Designing an antibody Fv against a D-isomer specific 2-hydroxyacid dehydrogenase

This site asks an antibody to grip a surface made mostly of loops, where acidic and basic side chains lie among glycines and hydrophobic groups are scarce. Covering such a surface means replacing the water around its charges and exposed backbone with suitable partners. The target is the catalytic domain of a D-isomer specific 2-hydroxyacid dehydrogenase from Eubacteriales. All structures and binding effects described here are computed, not measured.

Target sequence: MGNMVRILITDGMDKNATTKLIESGFEVVEKHYEVEELKEKVKEFDVIVVRSATKIRKPIIDKALETKRLKLIIRGGVGVDNIDVNYAMEHGIQVMNTPNASSISVAELTIGHMFALARYIYILPMLL

Starting Fv: VH: EVQLQQSGAELVRAGSSVKMSCKASGYTSPYYFMNWVKQRPGQGLEWIGYIYSDGDVTKYNEKFKGKTTLTVDKSSSTAYMQLRSLTSEDSAVYFCARFDNPDDNEMKIYWGQGTTLTVSS VL: DIQMTQTTSSLSASLGDRVTISCRASQDIYSDLNWYQQKPDGTVSLLIYYASKLASGVPSRFSGSGSGTDYSLTISNLEQEDIATYFCQQDFTYLLTFGGGTKLEIK

Predicted starting complex, target first:
Amino acid sequence: MGNMVRILITDGMDKNATTKLIESGFEVVEKHYEVEELKEKVKEFDVIVVRSATKIRKPIIDKALETKRLKLIIRGGVGVDNIDVNYAMEHGIQVMNTPNASSISVAELTIGHMFALARYIYILPMLL
Amino acid sequence: EVQLQQSGAELVRAGSSVKMSCKASGYTSPYYFMNWVKQRPGQGLEWIGYIYSDGDVTKYNEKFKGKTTLTVDKSSSTAYMQLRSLTSEDSAVYFCARFDNPDDNEMKIYWGQGTTLTVSS
Amino acid sequence: DIQMTQTTSSLSASLGDRVTISCRASQDIYSDLNWYQQKPDGTVSLLIYYASKLASGVPSRFSGSGSGTDYSLTISNLEQEDIATYFCQQDFTYLLTFGGGTKLEIK
Repeated sequence: MGNMVRILITDGMDKNATTKLIESGFEVVEKHYEVEELKEKVKEFDVIVVRSATKIRKPIIDKALETKRLKLIIRGGVGVDNIDVNYAMEHGIQVMNTPNASSISVAELTIGHMFALARYIYILPMLL
Repeated sequence: EVQLQQSGAELVRAGSSVKMSCKASGYTSPYYFMNWVKQRPGQGLEWIGYIYSDGDVTKYNEKFKGKTTLTVDKSSSTAYMQLRSLTSEDSAVYFCARFDNPDDNEMKIYWGQGTTLTVSS
Repeated sequence: DIQMTQTTSSLSASLGDRVTISCRASQDIYSDLNWYQQKPDGTVSLLIYYASKLASGVPSRFSGSGSGTDYSLTISNLEQEDIATYFCQQDFTYLLTFGGGTKLEIK
């Protein structure tokens, strides 16, 4: 439980894709938070998946940096205007998009990226 | 292109309730916020609240909390707003405004044509 | 809540003029600002999003600028069809707030 990767999905995802993430050993929370709530909630997650509506601006990133837990921001789709990409990456938070914007592509990208970033043995057994 | 069609004008008595609709047609994203906005004659735009496309997440302007209930019927792509305990202060045009959550950088915000509500004594 | 202020409530200008409408936010909104046009018949449409991006189908004589707390909408070469009320609106938060509007009239 304490070592489980927690993923926040702010703007919805196909149920088959969220099921696949859970079966792969991730804890998935699918919920939209207002900006003031998100400032505190972002500290509880390793990965956040957004579409265009959730704005990941400096105030959110600053809060995430208080704990340094957040490692990855995934934008479902090709656009990243809603994310302060340079600020996030300069402070060790990776930002990726999913050009096809499919929920299954987001799940597979999340799994593959966590392997590339973390290299933790317990993550790998949970995917198998 | 998305079109939002709102229900027709309403003339209702004070103290009653009214339920108005906002139906989307054309290609639509399944991920959106349906916002509702009030405009009294000669006045500006006042945000009422939103409902997220999942039908469960709502947020209301404090001024309208208790006055308003927002719902969505996903199968018909129709959003509803109910106003209760009507007074003359509720006489206004009510807009739905759909904020789509697309997969590119293009912002897609669509407005319905408005529903005129007149509350009589 | 984020207050949006348009200090000019109405504005008169001549055809062909360049017109600037101002909008101020009570805090930084990180360019998460939209501009809307409300025609005299009551129809509302998006003009500008993300402070400066032109919405699809909007004439290029419309432009937006600004950052932080101060934003502007500019209409170059004013046309008769530009008679409308213009509203700014922040969407940095989902608790949407609108400016009071600026009504544009042709002399």

Residues are numbered sequentially along each chain, not by an antibody scheme. Each mutant is built on, and compared with, the current lead, initially the starting Fv.

The first mutant combines heavy-chain P102T and M107E with light-chain F92Y, and is predicted to be beneficial. In CDR-H3, Pro102 rested against target Ser52; Thr102 hydrogen bonds to it and keeps the backbone bond to target Arg75. Met107 only grazed target Lys55, whereas Glu107 forms a salt bridge with it. In CDR-L3, Tyr92 retains the phenylalanine's packing on target Val35 and Arg57 and adds Lys55. Better polar pairing plausibly outweighs the backbone hydrogen bonds lost at heavy-chain Asn101 and Asp103, though no single mutation can be credited. This becomes the current lead.

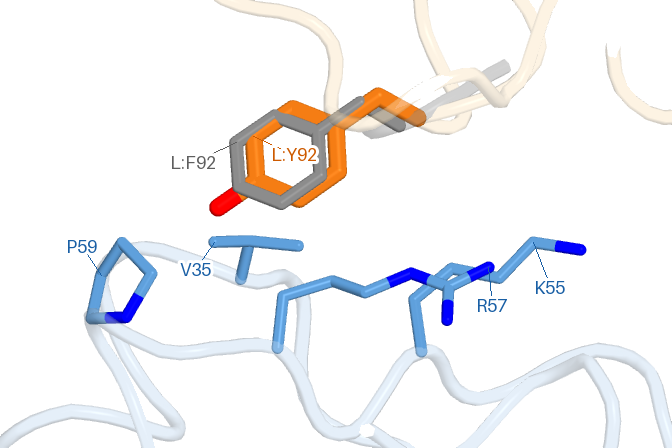
Light-chain F92Y near target Val35, Lys55, Arg57 and Pro59, with the old side chain gray, the new one orange and target residues blue. The close-ups each come from a single predicted structure, whose polar contacts are dashed; only those that persist from model to model count as bonds in the text.

Light-chain S31I is predicted to be neutral. The CDR-L1 serine had no stable contact, and isoleucine merely brushes target Arg57, probably too little to matter. Hydrogen bonds elsewhere are both gained and lost, and the mutation is not kept.

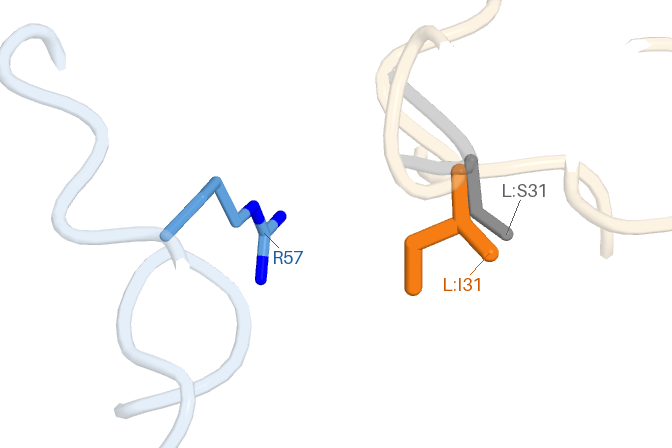
Light-chain S31I beside target Arg57.

Together, heavy-chain Y31N, V57S and E107V are also predicted to be neutral. In CDR-H1, Asn31 replaces the tyrosine's packing on target Gly12 and Arg51 with a hydrogen bond to Arg51. Position 57 makes no steady contact either way, and Val107 gives up the salt bridge to target Lys55. That bridge may be dispensable, or its loss may be offset, for instance by a new backbone bond from light-chain Asp91 to the same lysine. The current lead stands.

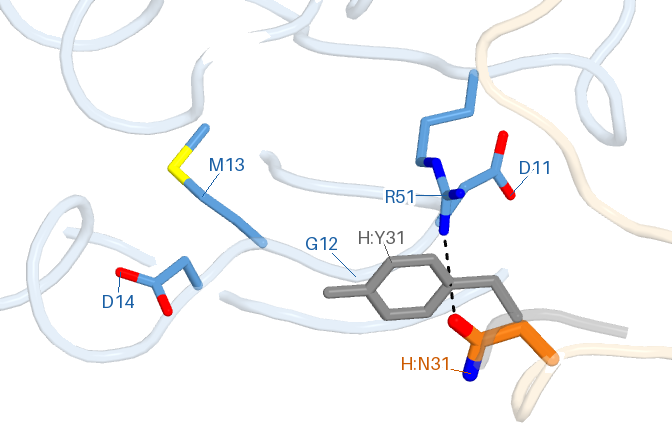
Heavy-chain Y31N with target Asp11, Gly12, Met13, Asp14 and Arg51.

For light-chain D91Y, the predicted effect is deleterious. This CDR-L3 aspartate formed a salt bridge with target Lys55, while tyrosine only packs against it, and heavy-chain Asp103 and light-chain Tyr94 each lose some packing. The lysine appears to need a countercharge here more than a ring, so Asp91 stays.

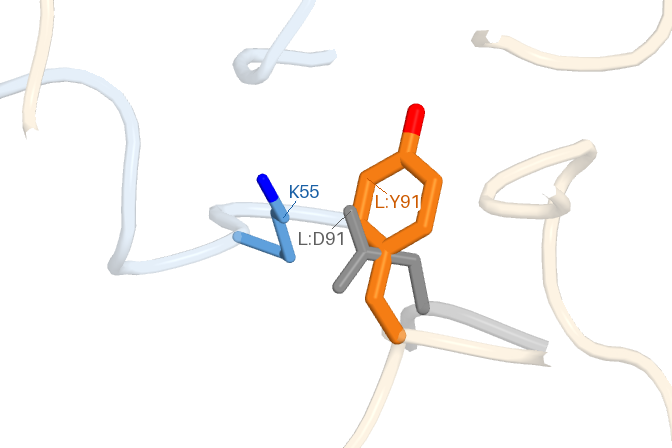
Light-chain D91Y beside target Lys55.

Light-chain Y92M comes out neutral in the prediction. Of the tyrosine's partners, target Val35, Lys55 and Arg57, methionine keeps only Arg57. New packing by light-chain Tyr30 on target Lys58 and by light-chain Tyr94 on target Thr54 may compensate. A ring seems optional here, but Tyr92 is retained.

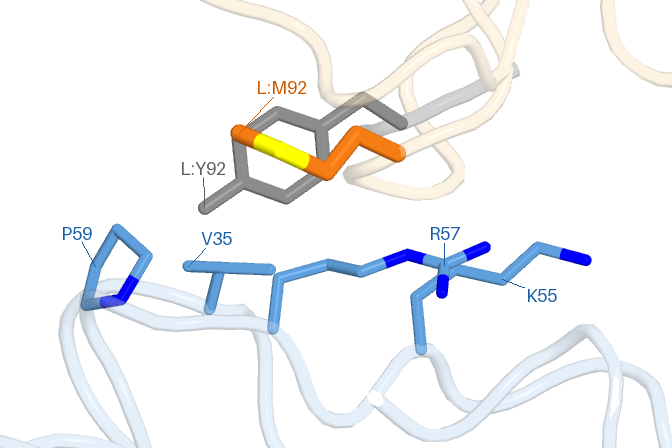
Light-chain Y92M near target Val35, Lys55, Arg57 and Pro59.

Pairing heavy-chain N105D with light-chain Y94K is predicted to be beneficial. Asn105 packed on target Gly79 and Asp81 and hydrogen bonded to the backbone of Val80 and Asp81; Asp105 instead lies against Val78. Lys94 keeps the tyrosine's contact with target Ala53, loses the packing on His32 and Glu34, and bonds to Glu34 through its backbone. It also approaches the like charge of target Lys55, as heavy-chain Asp54 now does with target Glu30. These contacts do not readily explain the gain, but both mutations enter the current lead.

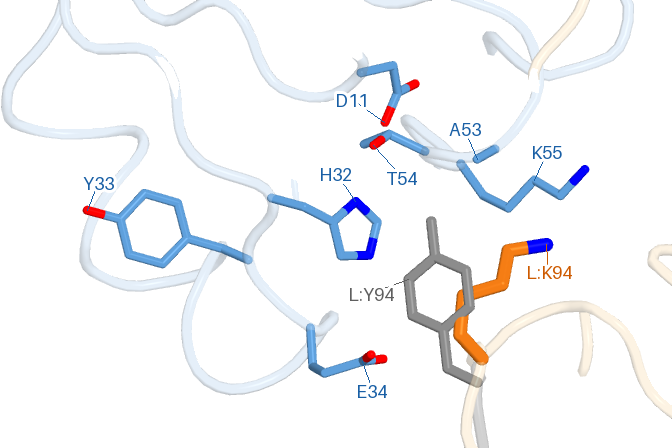
Light-chain Y94K among target Asp11, His32, Tyr33, Glu34, Ala53, Thr54 and Lys55.

A neutral result is predicted for light-chain Y50M. Methionine takes over this CDR-L2 tyrosine's packing on target Asp81 and also reaches Asn82, while heavy-chain Tyr31 loses touch with target Met13. Either side chain seems able to cover this spot, and the tyrosine remains.

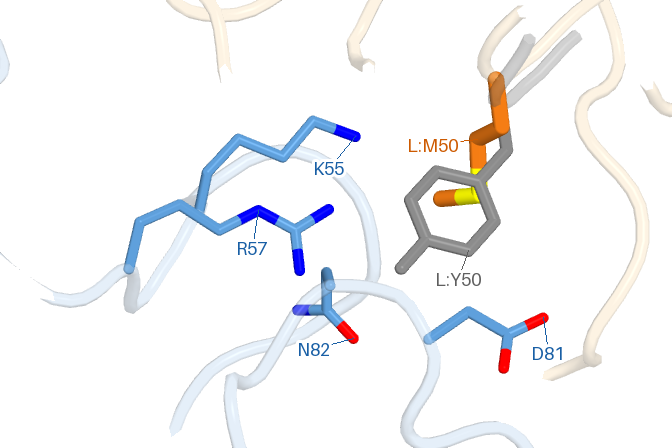
Light-chain Y50M with target Lys55, Arg57, Asp81 and Asn82.

Heavy-chain T102N is likewise predicted to be neutral and is set aside. Both residues bond to target Ser52 and Arg75 through their backbone, which probably explains why the swap matters so little.

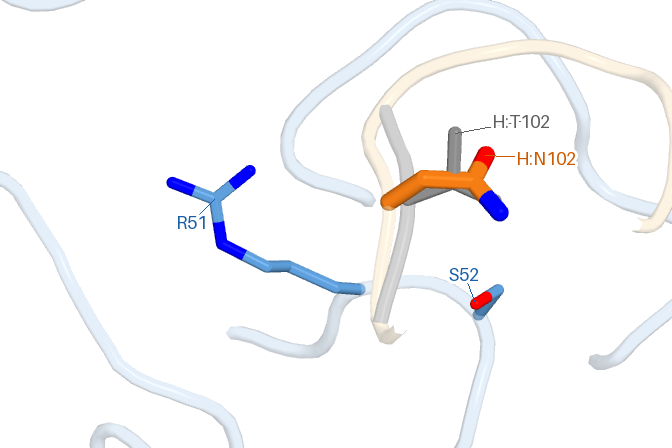
Heavy-chain T102N beside target Arg51 and Ser52.

The mutant carrying heavy-chain F33W, N101S and T102D is neutral by prediction. Trp33 covers target His32 and Ala53 as phenylalanine did. Ser101 loses the asparagine's packing on target Arg51 but still hydrogen bonds to Asp11 and the backbone of Ser52 and Ala53. Asp102 preserves the threonine's backbone bonds. The substitutes largely do the same jobs, and none is carried forward.

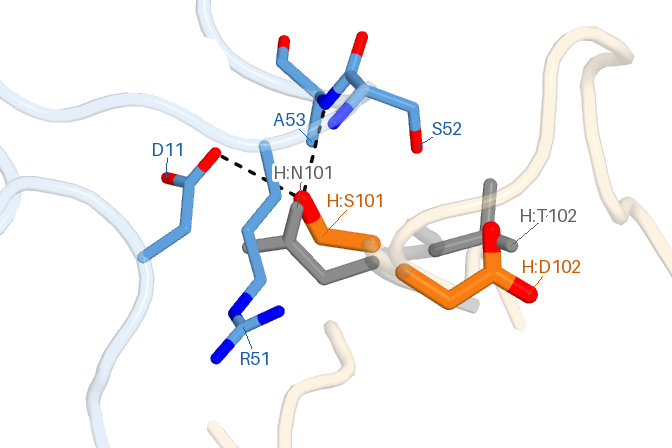
Heavy-chain N101S and T102D with target Asp11, Arg51, Ser52 and Ala53.

Heavy-chain Y50H with light-chain Y92D is predicted to be strongly deleterious. In CDR-H2, the shorter His50 loses the tyrosine's hydrogen bond to target Glu34. Asp92 scarcely reaches target Val35, Lys55 and Arg57, on which the tyrosine packed, and forms no salt bridge despite the basic neighbours. Either loss could be responsible, and both mutations are dropped.

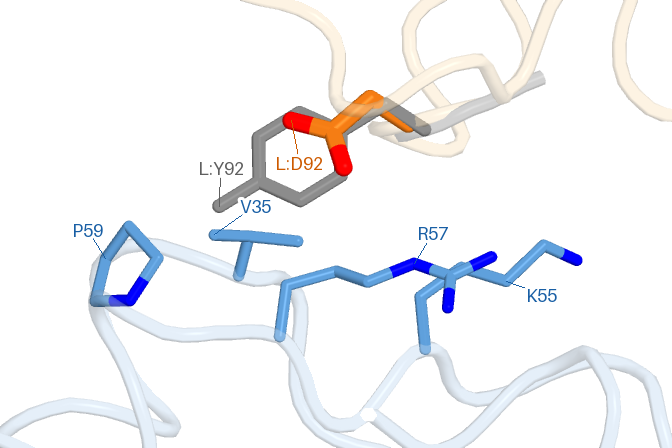
Light-chain Y92D near target Val35, Lys55, Arg57 and Pro59.

On its own, heavy-chain V57G is predicted to be beneficial. Neither residue makes steady contact with the target from this CDR-H2 position. Heavy-chain Asp103 regains a backbone bond to target Arg75, and heavy-chain Asp54 loses its close approach to target Glu30. Glycine may let the loop settle differently, but both shifts also occur in a neutral mutant, so the cause is uncertain. Gly57 joins the current lead.

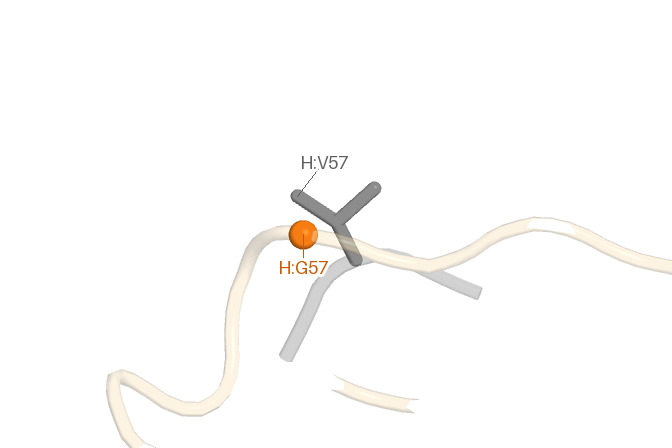
Heavy-chain V57G, with no target residue close enough to be drawn.

Combining heavy-chain N101W with light-chain Y30L and K94A has a strongly deleterious predicted effect. Asn101 sat among target Asp11, Arg51, Ser52 and Ala53, Tyr30 lay on target Arg57 and Pro59, and Lys94 contacted target Glu34 and Ala53. The mutant cannot be placed reliably on the target, so its contacts are unknown. Tryptophan may be too large for a polar niche that accepts asparagine or serine, although the other mutations could contribute. The current lead is unchanged.

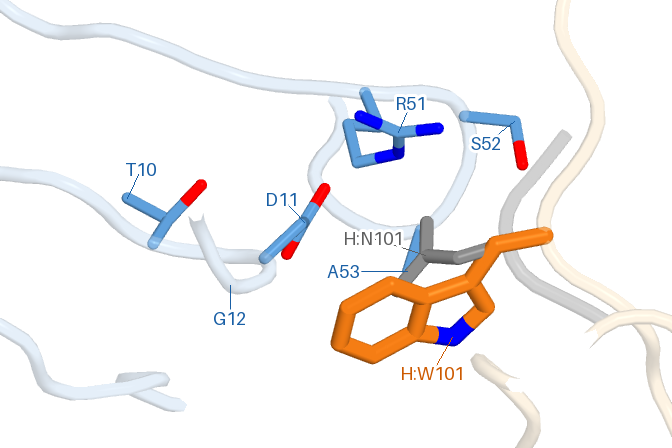
Heavy-chain N101W with target Thr10, Asp11, Gly12, Arg51, Ser52 and Ala53.

Heavy-chain D103M with light-chain Y92W and K94V is predicted to be strongly deleterious too, and is discarded. Met103 packs on target Arg51, Gly76, Gly77 and Ala101, but loses the aspartate's salt bridge to Arg51 and its backbone bond to Gly79. Trp92 extends the tyrosine's packing to target Pro59, and Val94 trades a backbone bond to target Glu34 for packing. Nearby, heavy-chain Asp105 loses its bond to the backbone of target Val80. Added hydrophobic contact apparently cannot replace these polar interactions, though the blame cannot be apportioned.

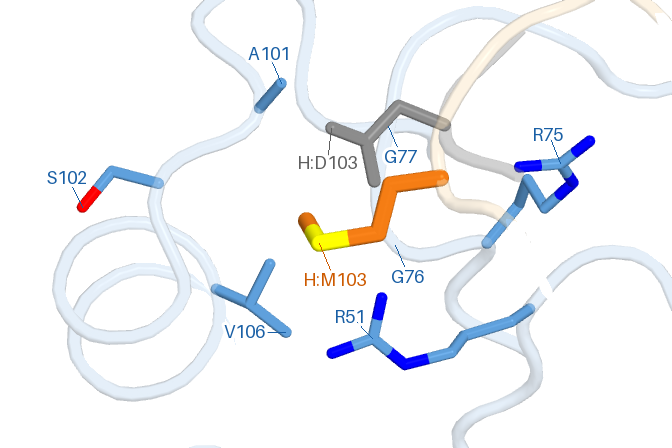
Heavy-chain D103M among target Arg51, Arg75, Gly76, Gly77, Ala101, Ser102 and Val106.

The prediction for heavy-chain Y31D with Y52R is neutral. Asp31 gains a salt bridge to target Arg51 but gives up the tyrosine's packing on Gly12, Met13 and Arg51 and its bond to the backbone of Asp14. Arg52 lies against target His32, whereas Tyr52 bonded to the backbone of Asp11. Gains and losses may cancel, and neither mutation is kept.

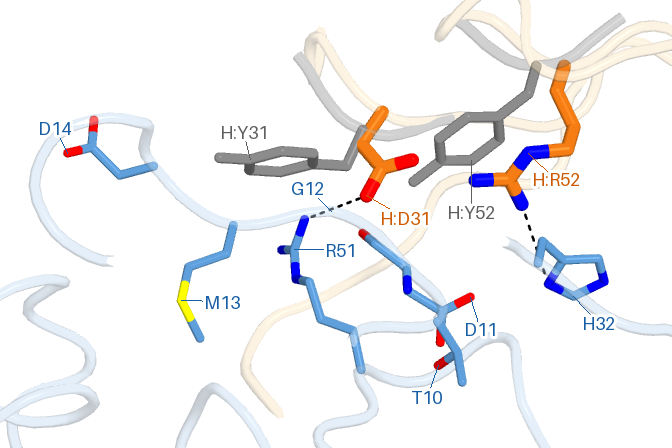
Heavy-chain Y31D and Y52R with target Thr10, Asp11, Gly12, Met13, Asp14, His32 and Arg51.

The best design overall carries heavy-chain V57G, P102T, N105D and M107E with light-chain F92Y and Y94K. It is predicted to bind far better than the starting Fv, with a confidently modelled interface.

Final Fv: VH: EVQLQQSGAELVRAGSSVKMSCKASGYTSPYYFMNWVKQRPGQGLEWIGYIYSDGDGTKYNEKFKGKTTLTVDKSSSTAYMQLRSLTSEDSAVYFCARFDNTDDDEEKIYWGQGTTLTVSS VL: DIQMTQTTSSLSASLGDRVTISCRASQDIYSDLNWYQQKPDGTVSLLIYYASKLASGVPSRFSGSGSGTDYSLTISNLEQEDIATYFCQQDYTKLLTFGGGTKLEIK

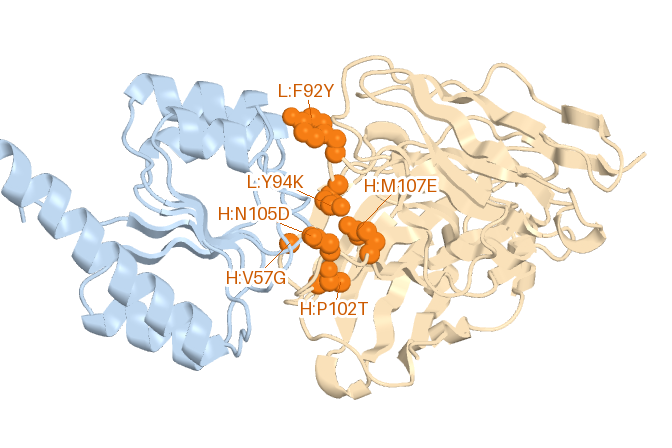
The final complex, with the target pale blue, the binder pale orange and side chains that differ from the start as orange spheres.

The predictions favor a polar CDR-H3 bonded to the target loops around Ser52 and Gly79. Heavy-chain 101 suits a small hydrogen-bonding side chain, while 102 works largely through its backbone and accepts threonine, asparagine or aspartate. In the final model, heavy-chain Asp103 pairs with target Arg51 and Asp105 with Arg75. Target Lys55 favors an acid at light-chain 91, with heavy-chain Glu107 a seemingly less essential partner, and light-chain Asp32 and Lys53 pair with target Arg57 and Asp81.

Around these charges, the predictions favor tyrosine or methionine for packing at light-chain 50 and 92, tyrosine at heavy-chain 50 to reach target Glu34, and glycine at heavy-chain 57. They argue most directly against replacing light-chain Asp91 with a ring. On the weaker evidence of combined mutations, they also warn against bulk at heavy-chain 101, a hydrophobic residue at heavy-chain 103 or light-chain 94, and shortening heavy-chain 50 or light-chain 92.